Interviewer: One aspartate stands out at this site, sitting on a strand with both antibody chains gathered around it. The target is an archaeal Sm domain-containing protein, and the binder is an antibody Fv.

Target sequence: MQLEPSKKPVNLLIKKVDQEVAVKLKNHHEYRGKMIDCDSHMNLILQGATEYRDEEPSANFGNIIVRGNNVLYVCIERPI

Starting design: VH: QVQLQQSGPDVVRPGVSVKISCKGSGYFLTDLYAHWVKQSHAKSLEWIGVIGPEDGETKYNQKFKGKAAITVDKSSSTAYLELARLTSEDSAIYYCASSLSFSHLLYWGQGTSVTVSS VL: DIVLTQSPATLSVTPGDSVSLSCRASQTVDSDLHWYQQKSHESPRLLIKYAKYRTSGIPSRFSGSGSGTDFTLSINSVETEDFGMYFCQQDYSDSLTFGAGTKLELK

How do the two meet?

Designer: That aspartate is Asp37. Target residues carry no prefix, H: and L: mark the heavy and light chains, and numbering is sequential along each chain. Asp37 forms a salt bridge with L:Lys49 and a hydrogen bond with H:His104. CDR-H3 lies across the target's strands, CDR-H1 meets Ile65, and CDR-L2 reaches the helix bearing Ile14 and Lys15. All structures here are computed, and every effect comes from comparing predicted interfaces, not from measurement.

Interviewer: What happens in the opening round, with H:D31L and H:L106R?

Designer: Computed binding goes down. H:Leu31 keeps the backbone hydrogen bond to Arg67 and adds contact with Ile65, while H:Arg106 gains a salt bridge to Asp37. However, H:Phe28 loses Asn63 and H:His104 stops packing against Asp37. The arginine may crowd an aspartate that already has partners, though neither edit is tested alone.

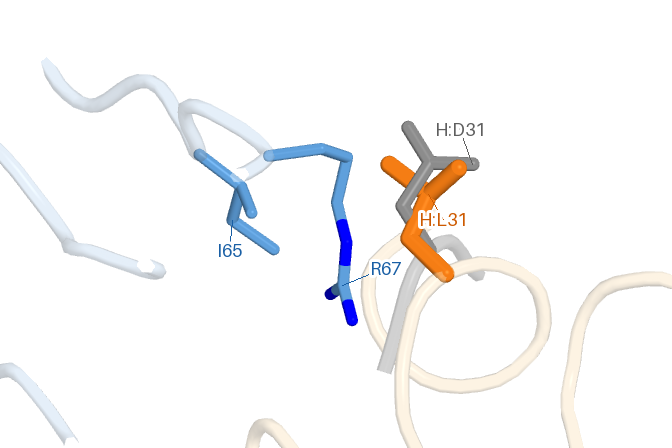
H:D31L near Ile65 and Arg67, with the old side chain gray, the new one orange and target residues blue. These views use one predicted model apiece and draw its polar contacts as dashes; a bond that most other predictions lack is treated as absent in the text.

Interviewer: And H:D31E, in CDR-H1?

Designer: The modelled interaction is essentially unchanged, so the starting design remains the incumbent. Both residues bond to Arg67 through the backbone, which probably makes the longer side chain immaterial.

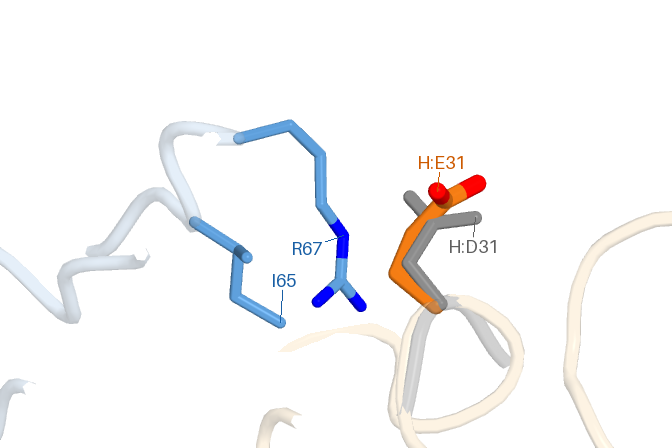
H:D31E with Ile65 and Arg67.

Interviewer: What does L:Y53Q do in CDR-L2?

Designer: It is predicted to diminish binding sharply. L:Tyr53 rests against Ile14 and Lys15, and with glutamine the complex has no reliable arrangement. A broad ring can cover an isoleucine and the hydrocarbon stem of a lysine, which a flexible amide presumably does poorly.

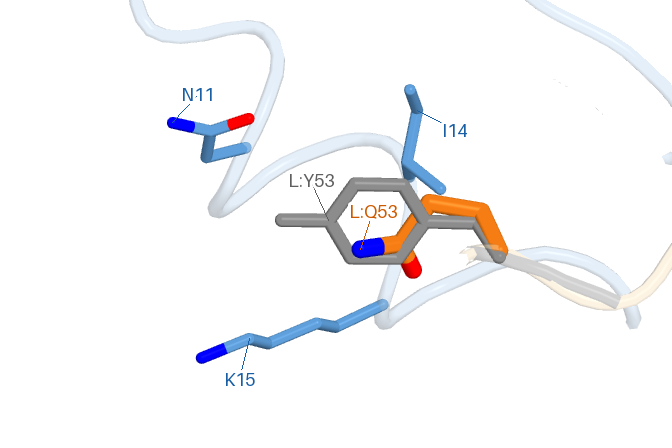
L:Y53Q with Asn11, Ile14 and Lys15.

Interviewer: How about H:S101A with H:H104N, both in CDR-H3?

Designer: The modelled interaction gets much weaker. H:Ser101 hydrogen-bonds to Asp39, while H:His104 bonds to Asp37 and touches both aspartates. Alanine lacks the hydroxyl and asparagine lacks the ring, so this acidic patch may lose its partners. The new placement is too uncertain to read, and I cannot divide the blame.

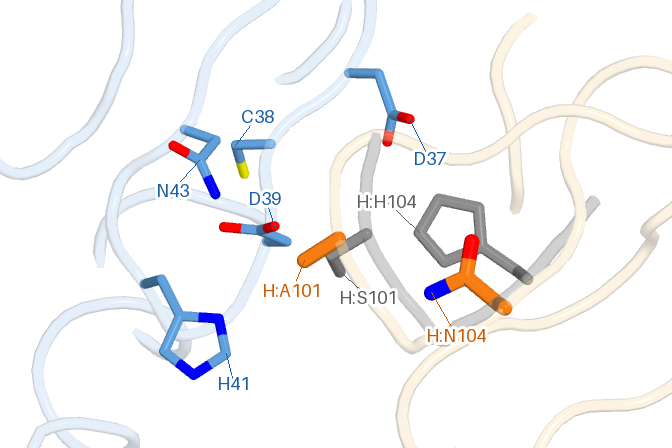
H:S101A and H:H104N with Asp37, Cys38, Asp39, His41 and Asn43.

Interviewer: Suppose H:F28A comes with H:L100Y?

Designer: Computed binding goes down steeply. H:Phe28 originally covers Asn63, Ile64 and Ile65. H:Leu100 nestles among Asp37, Cys38, Asn43, Leu44 and Ile45, with a backbone hydrogen bond to Arg67. One edit removes a ring and the other adds one in close quarters, and no dependable docking emerges. Either could be responsible.

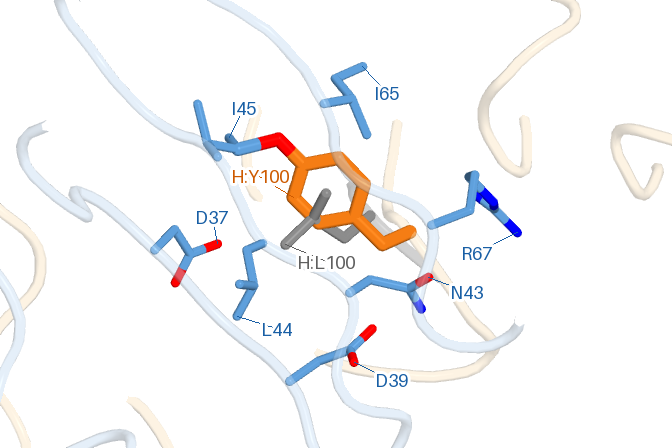
H:L100Y with Asp37, Asp39, Asn43, Leu44, Ile45, Ile65 and Arg67.

Interviewer: What about H:G56L, in CDR-H2?

Designer: Predicted binding holds about level, and the edit is not kept. Neither glycine nor leucine makes lasting contact with the target, so the added hydrophobic surface seems to have nothing to cover.

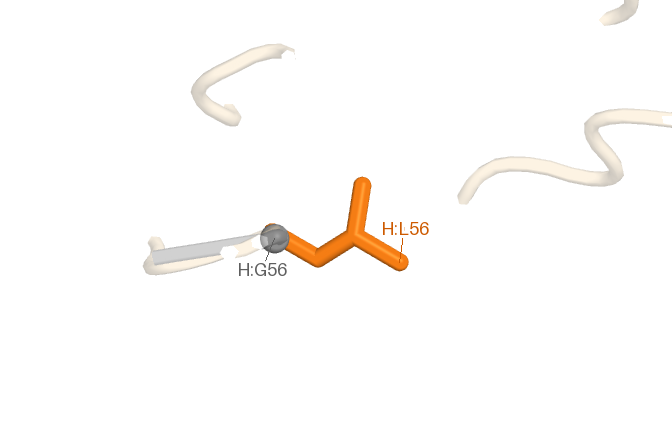
H:G56L, with no target residue near enough to draw.

Interviewer: And H:L100Y by itself?

Designer: Alone, it is predicted to diminish binding severely. The prediction again fails to settle on a complex, so this edit is enough to cause a large loss without H:F28A. I infer that the space beside Asn43 and Ile45 suits a compact, branched leucine and cannot take a long phenol ring.

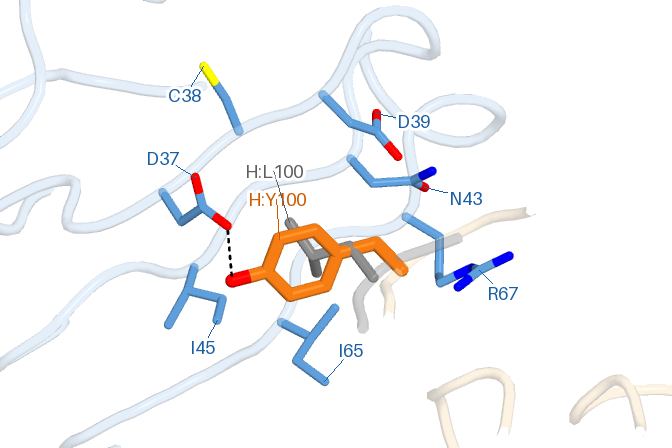
H:L100Y with Asp37, Cys38, Asp39, Asn43, Ile45, Ile65 and Arg67.

Interviewer: How does L:Y53L fare?

Designer: The modelled interaction gets weaker, though less drastically than with glutamine. The tyrosine's contacts with Ile14 and Lys15 give way to an uncertain placement. Hydrophobic character may help somewhat at this helix, but it apparently cannot replace the tyrosine's broad face.

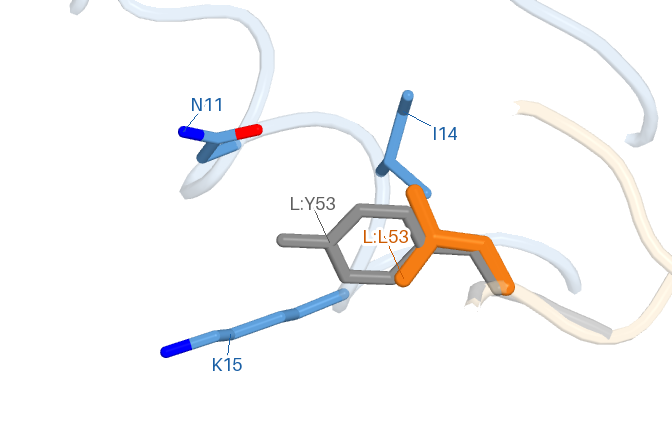
L:Y53L with Asn11, Ile14 and Lys15.

Interviewer: What follows from L:Y50V together with L:Y53V?

Designer: Computed binding goes down, leaving the starting design as the incumbent. L:Tyr50 lies against Ile14, Asp39 and Ser40, and hydrogen-bonds to the Ser40 backbone. Valines are short and have no hydroxyl, so they probably cannot reach what the tyrosines cover. The model offers no trustworthy geometry, and the pair does not isolate L:Tyr50.

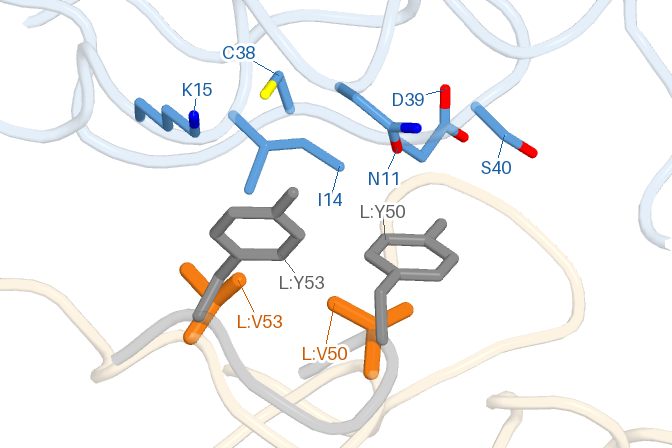
L:Y50V and L:Y53V with Asn11, Ile14, Lys15, Cys38, Asp39 and Ser40.

Interviewer: Take H:L106F in CDR-H3 with L:S31D in CDR-L1. What is the result?

Designer: Together they are predicted to boost binding, and both enter the new incumbent. H:Leu106 touches only Asp37, whereas phenylalanine also reaches Ile36 and Ile45. Light-chain position 31 has no persistent target contact before or after. Covering those isoleucines with a nonpolar ring is a plausible explanation, but neither edit can claim the gain alone.

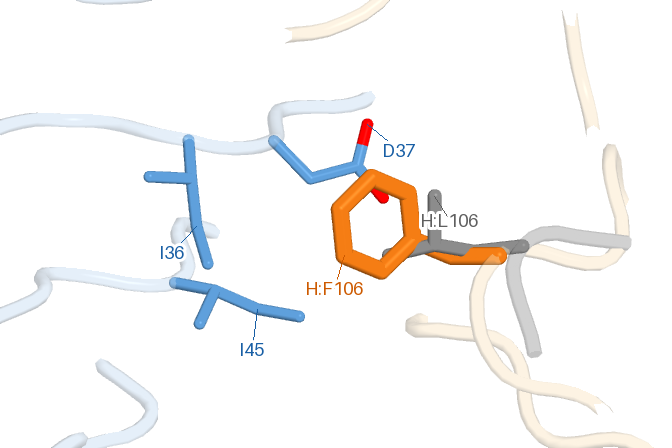
H:L106F with Ile36, Asp37 and Ile45.

Interviewer: What does H:L100N do to that incumbent?

Designer: The modelled interaction gets far weaker. Asparagine hydrogen-bonds to the Asn43 backbone and still touches Asn43 and Ile45, but gives up Asp37, Cys38, Asp39, Leu44 and the bond to Arg67. The binder shifts, with H:Phe28 leaving Asn63 and Ile65 and H:Asp31 losing its own Arg67 bond. Taken with the tyrosine result, this suggests the position needs both leucine's size and its nonpolar character.

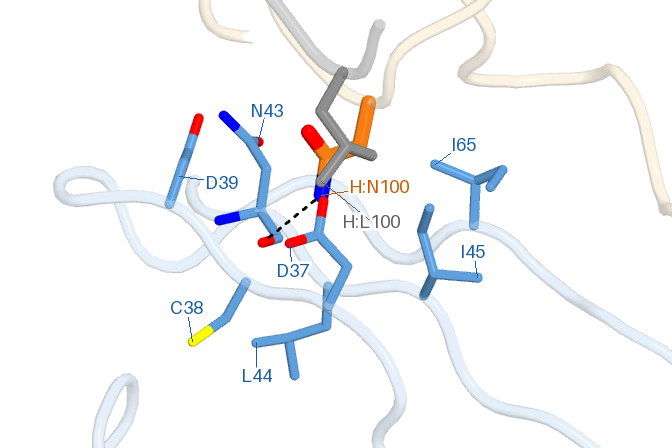
H:L100N with Asp37, Cys38, Asp39, Asn43, Leu44, Ile45 and Ile65.

Interviewer: And L:T55S, in CDR-L2?

Designer: Computed binding goes up, and the edit joins the incumbent. Serine is threonine minus a methyl group, and both only graze Val17. The contacts do not explain the gain.

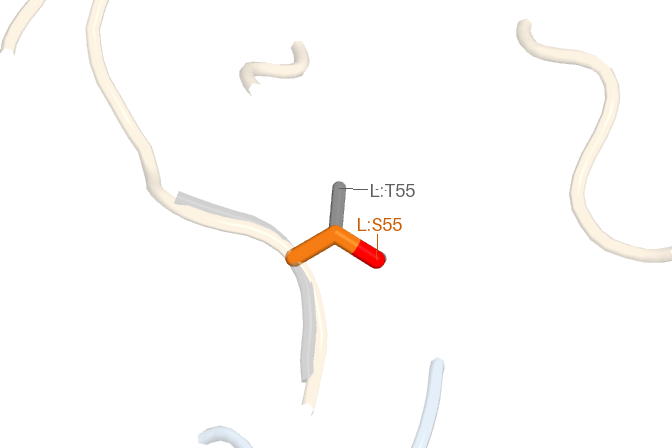
L:T55S, with no target residue close enough to show.

Interviewer: What comes of H:D31Q with H:A34G, both in CDR-H1?

Designer: They make little difference to predicted binding, and neither is carried forward. In this incumbent H:Asp31 only brushes Ile65 and Arg67, while glutamine settles against Ile65 and makes the backbone bond to Arg67. Heavy-chain position 34 has no steady contact either way. L:Tyr53 also gains a hydrogen bond to Asn11, so added contacts need not mean a better prediction.

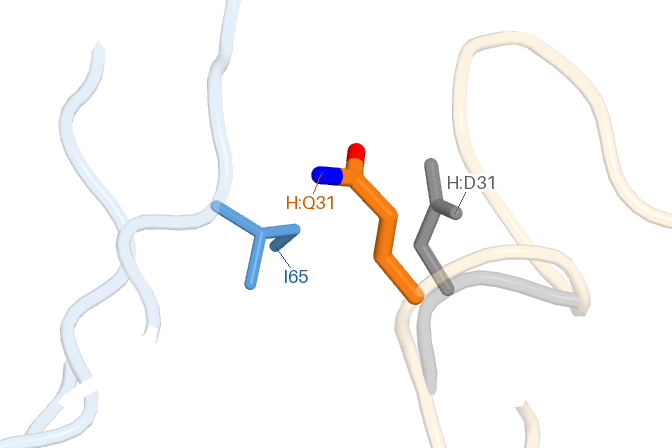
H:D31Q with Ile65.

Interviewer: How do H:F106H and L:Y53H turn out?

Designer: Computed binding goes down a long way. H:His106 keeps Asp37 but loses Ile36 and Ile45, while L:His53 still meets Ile14 and Lys15. Histidine is smaller and more polar than either ring it replaces, so it may cover isoleucines less well at both places. The separate effects are unknown.

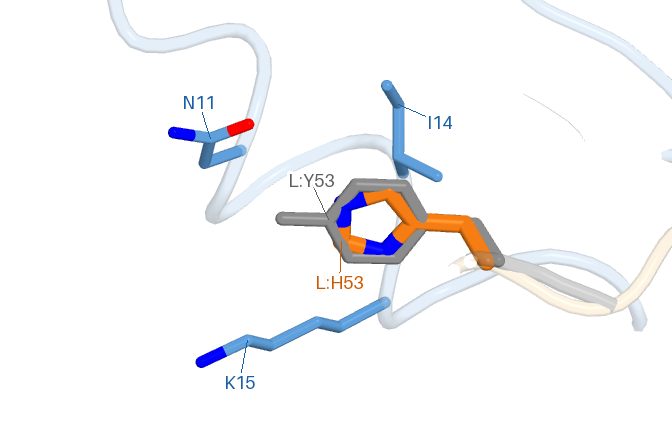
L:Y53H with Asn11, Ile14 and Lys15.

Interviewer: What about H:F102L in CDR-H3 with L:K52E in CDR-L2?

Designer: The modelled interaction stays much the same, and the incumbent stands. Neither position engages the target consistently, before or after, which may be why losing a ring and reversing a charge pass unnoticed.

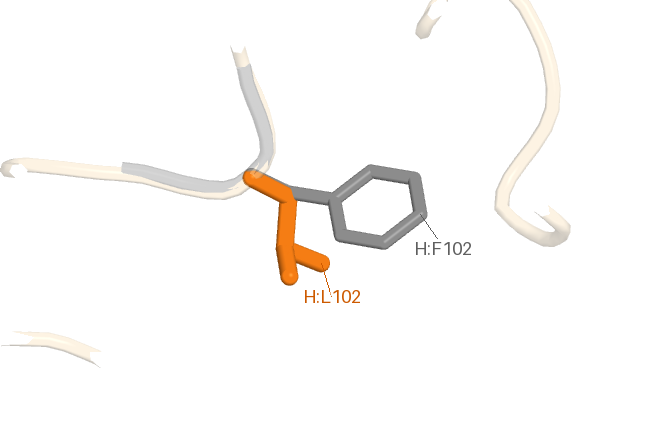
H:F102L, with no target residue near enough to appear.

Interviewer: Which design is best overall?

Designer: The one carrying H:L106F, L:S31D and L:T55S. Its predicted binding is far stronger than the starting design's, although confidence in the interface is only moderate.

Final design: VH: QVQLQQSGPDVVRPGVSVKISCKGSGYFLTDLYAHWVKQSHAKSLEWIGVIGPEDGETKYNQKFKGKAAITVDKSSSTAYLELARLTSEDSAIYYCASSLSFSHLFYWGQGTSVTVSS VL: DIVLTQSPATLSVTPGDSVSLSCRASQTVDDDLHWYQQKSHESPRLLIKYAKYRSSGIPSRFSGSGSGTDFTLSINSVETEDFGMYFCQQDYSDSLTFGAGTKLELK

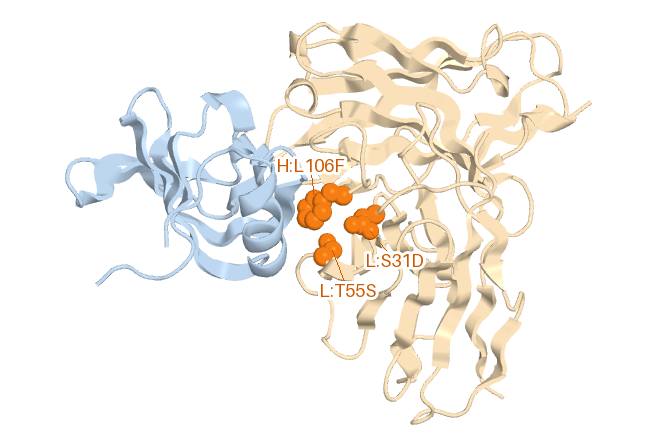
The whole final complex, with the target pale blue, the binder pale orange and side chains that differ from the start as orange spheres.

Interviewer: So what does this target want from a binder?

Designer: The predictions favor nonpolar packing around a well-partnered acidic patch. They call for leucine at heavy-chain position 100, beside Asn43 and Ile45, and tyrosine at light-chain position 53, against Ile14 and Lys15. Single edits support both choices.

Paired edits suggest, less firmly, keeping H:Ser101 and H:His104 as hydrogen-bond partners for Asp39 and Asp37, L:Tyr50 by Ser40, and H:Phe106 over Ile36 and Ile45. The final model also has L:Lys49 bridging to Asp37, H:Tyr27 and H:Leu32 on Ile65, H:Tyr107 on Ile45, and L:Ser56 and L:Gly57 bonding to Asp18, all untested by edits. L:Ser55 is preferred to threonine for no evident reason.

The predictions disfavor bulky or polar replacements for H:Leu100 and smaller substitutes for L:Tyr53. They also caution against buying a new salt bridge or hydrogen bond at the cost of existing packing.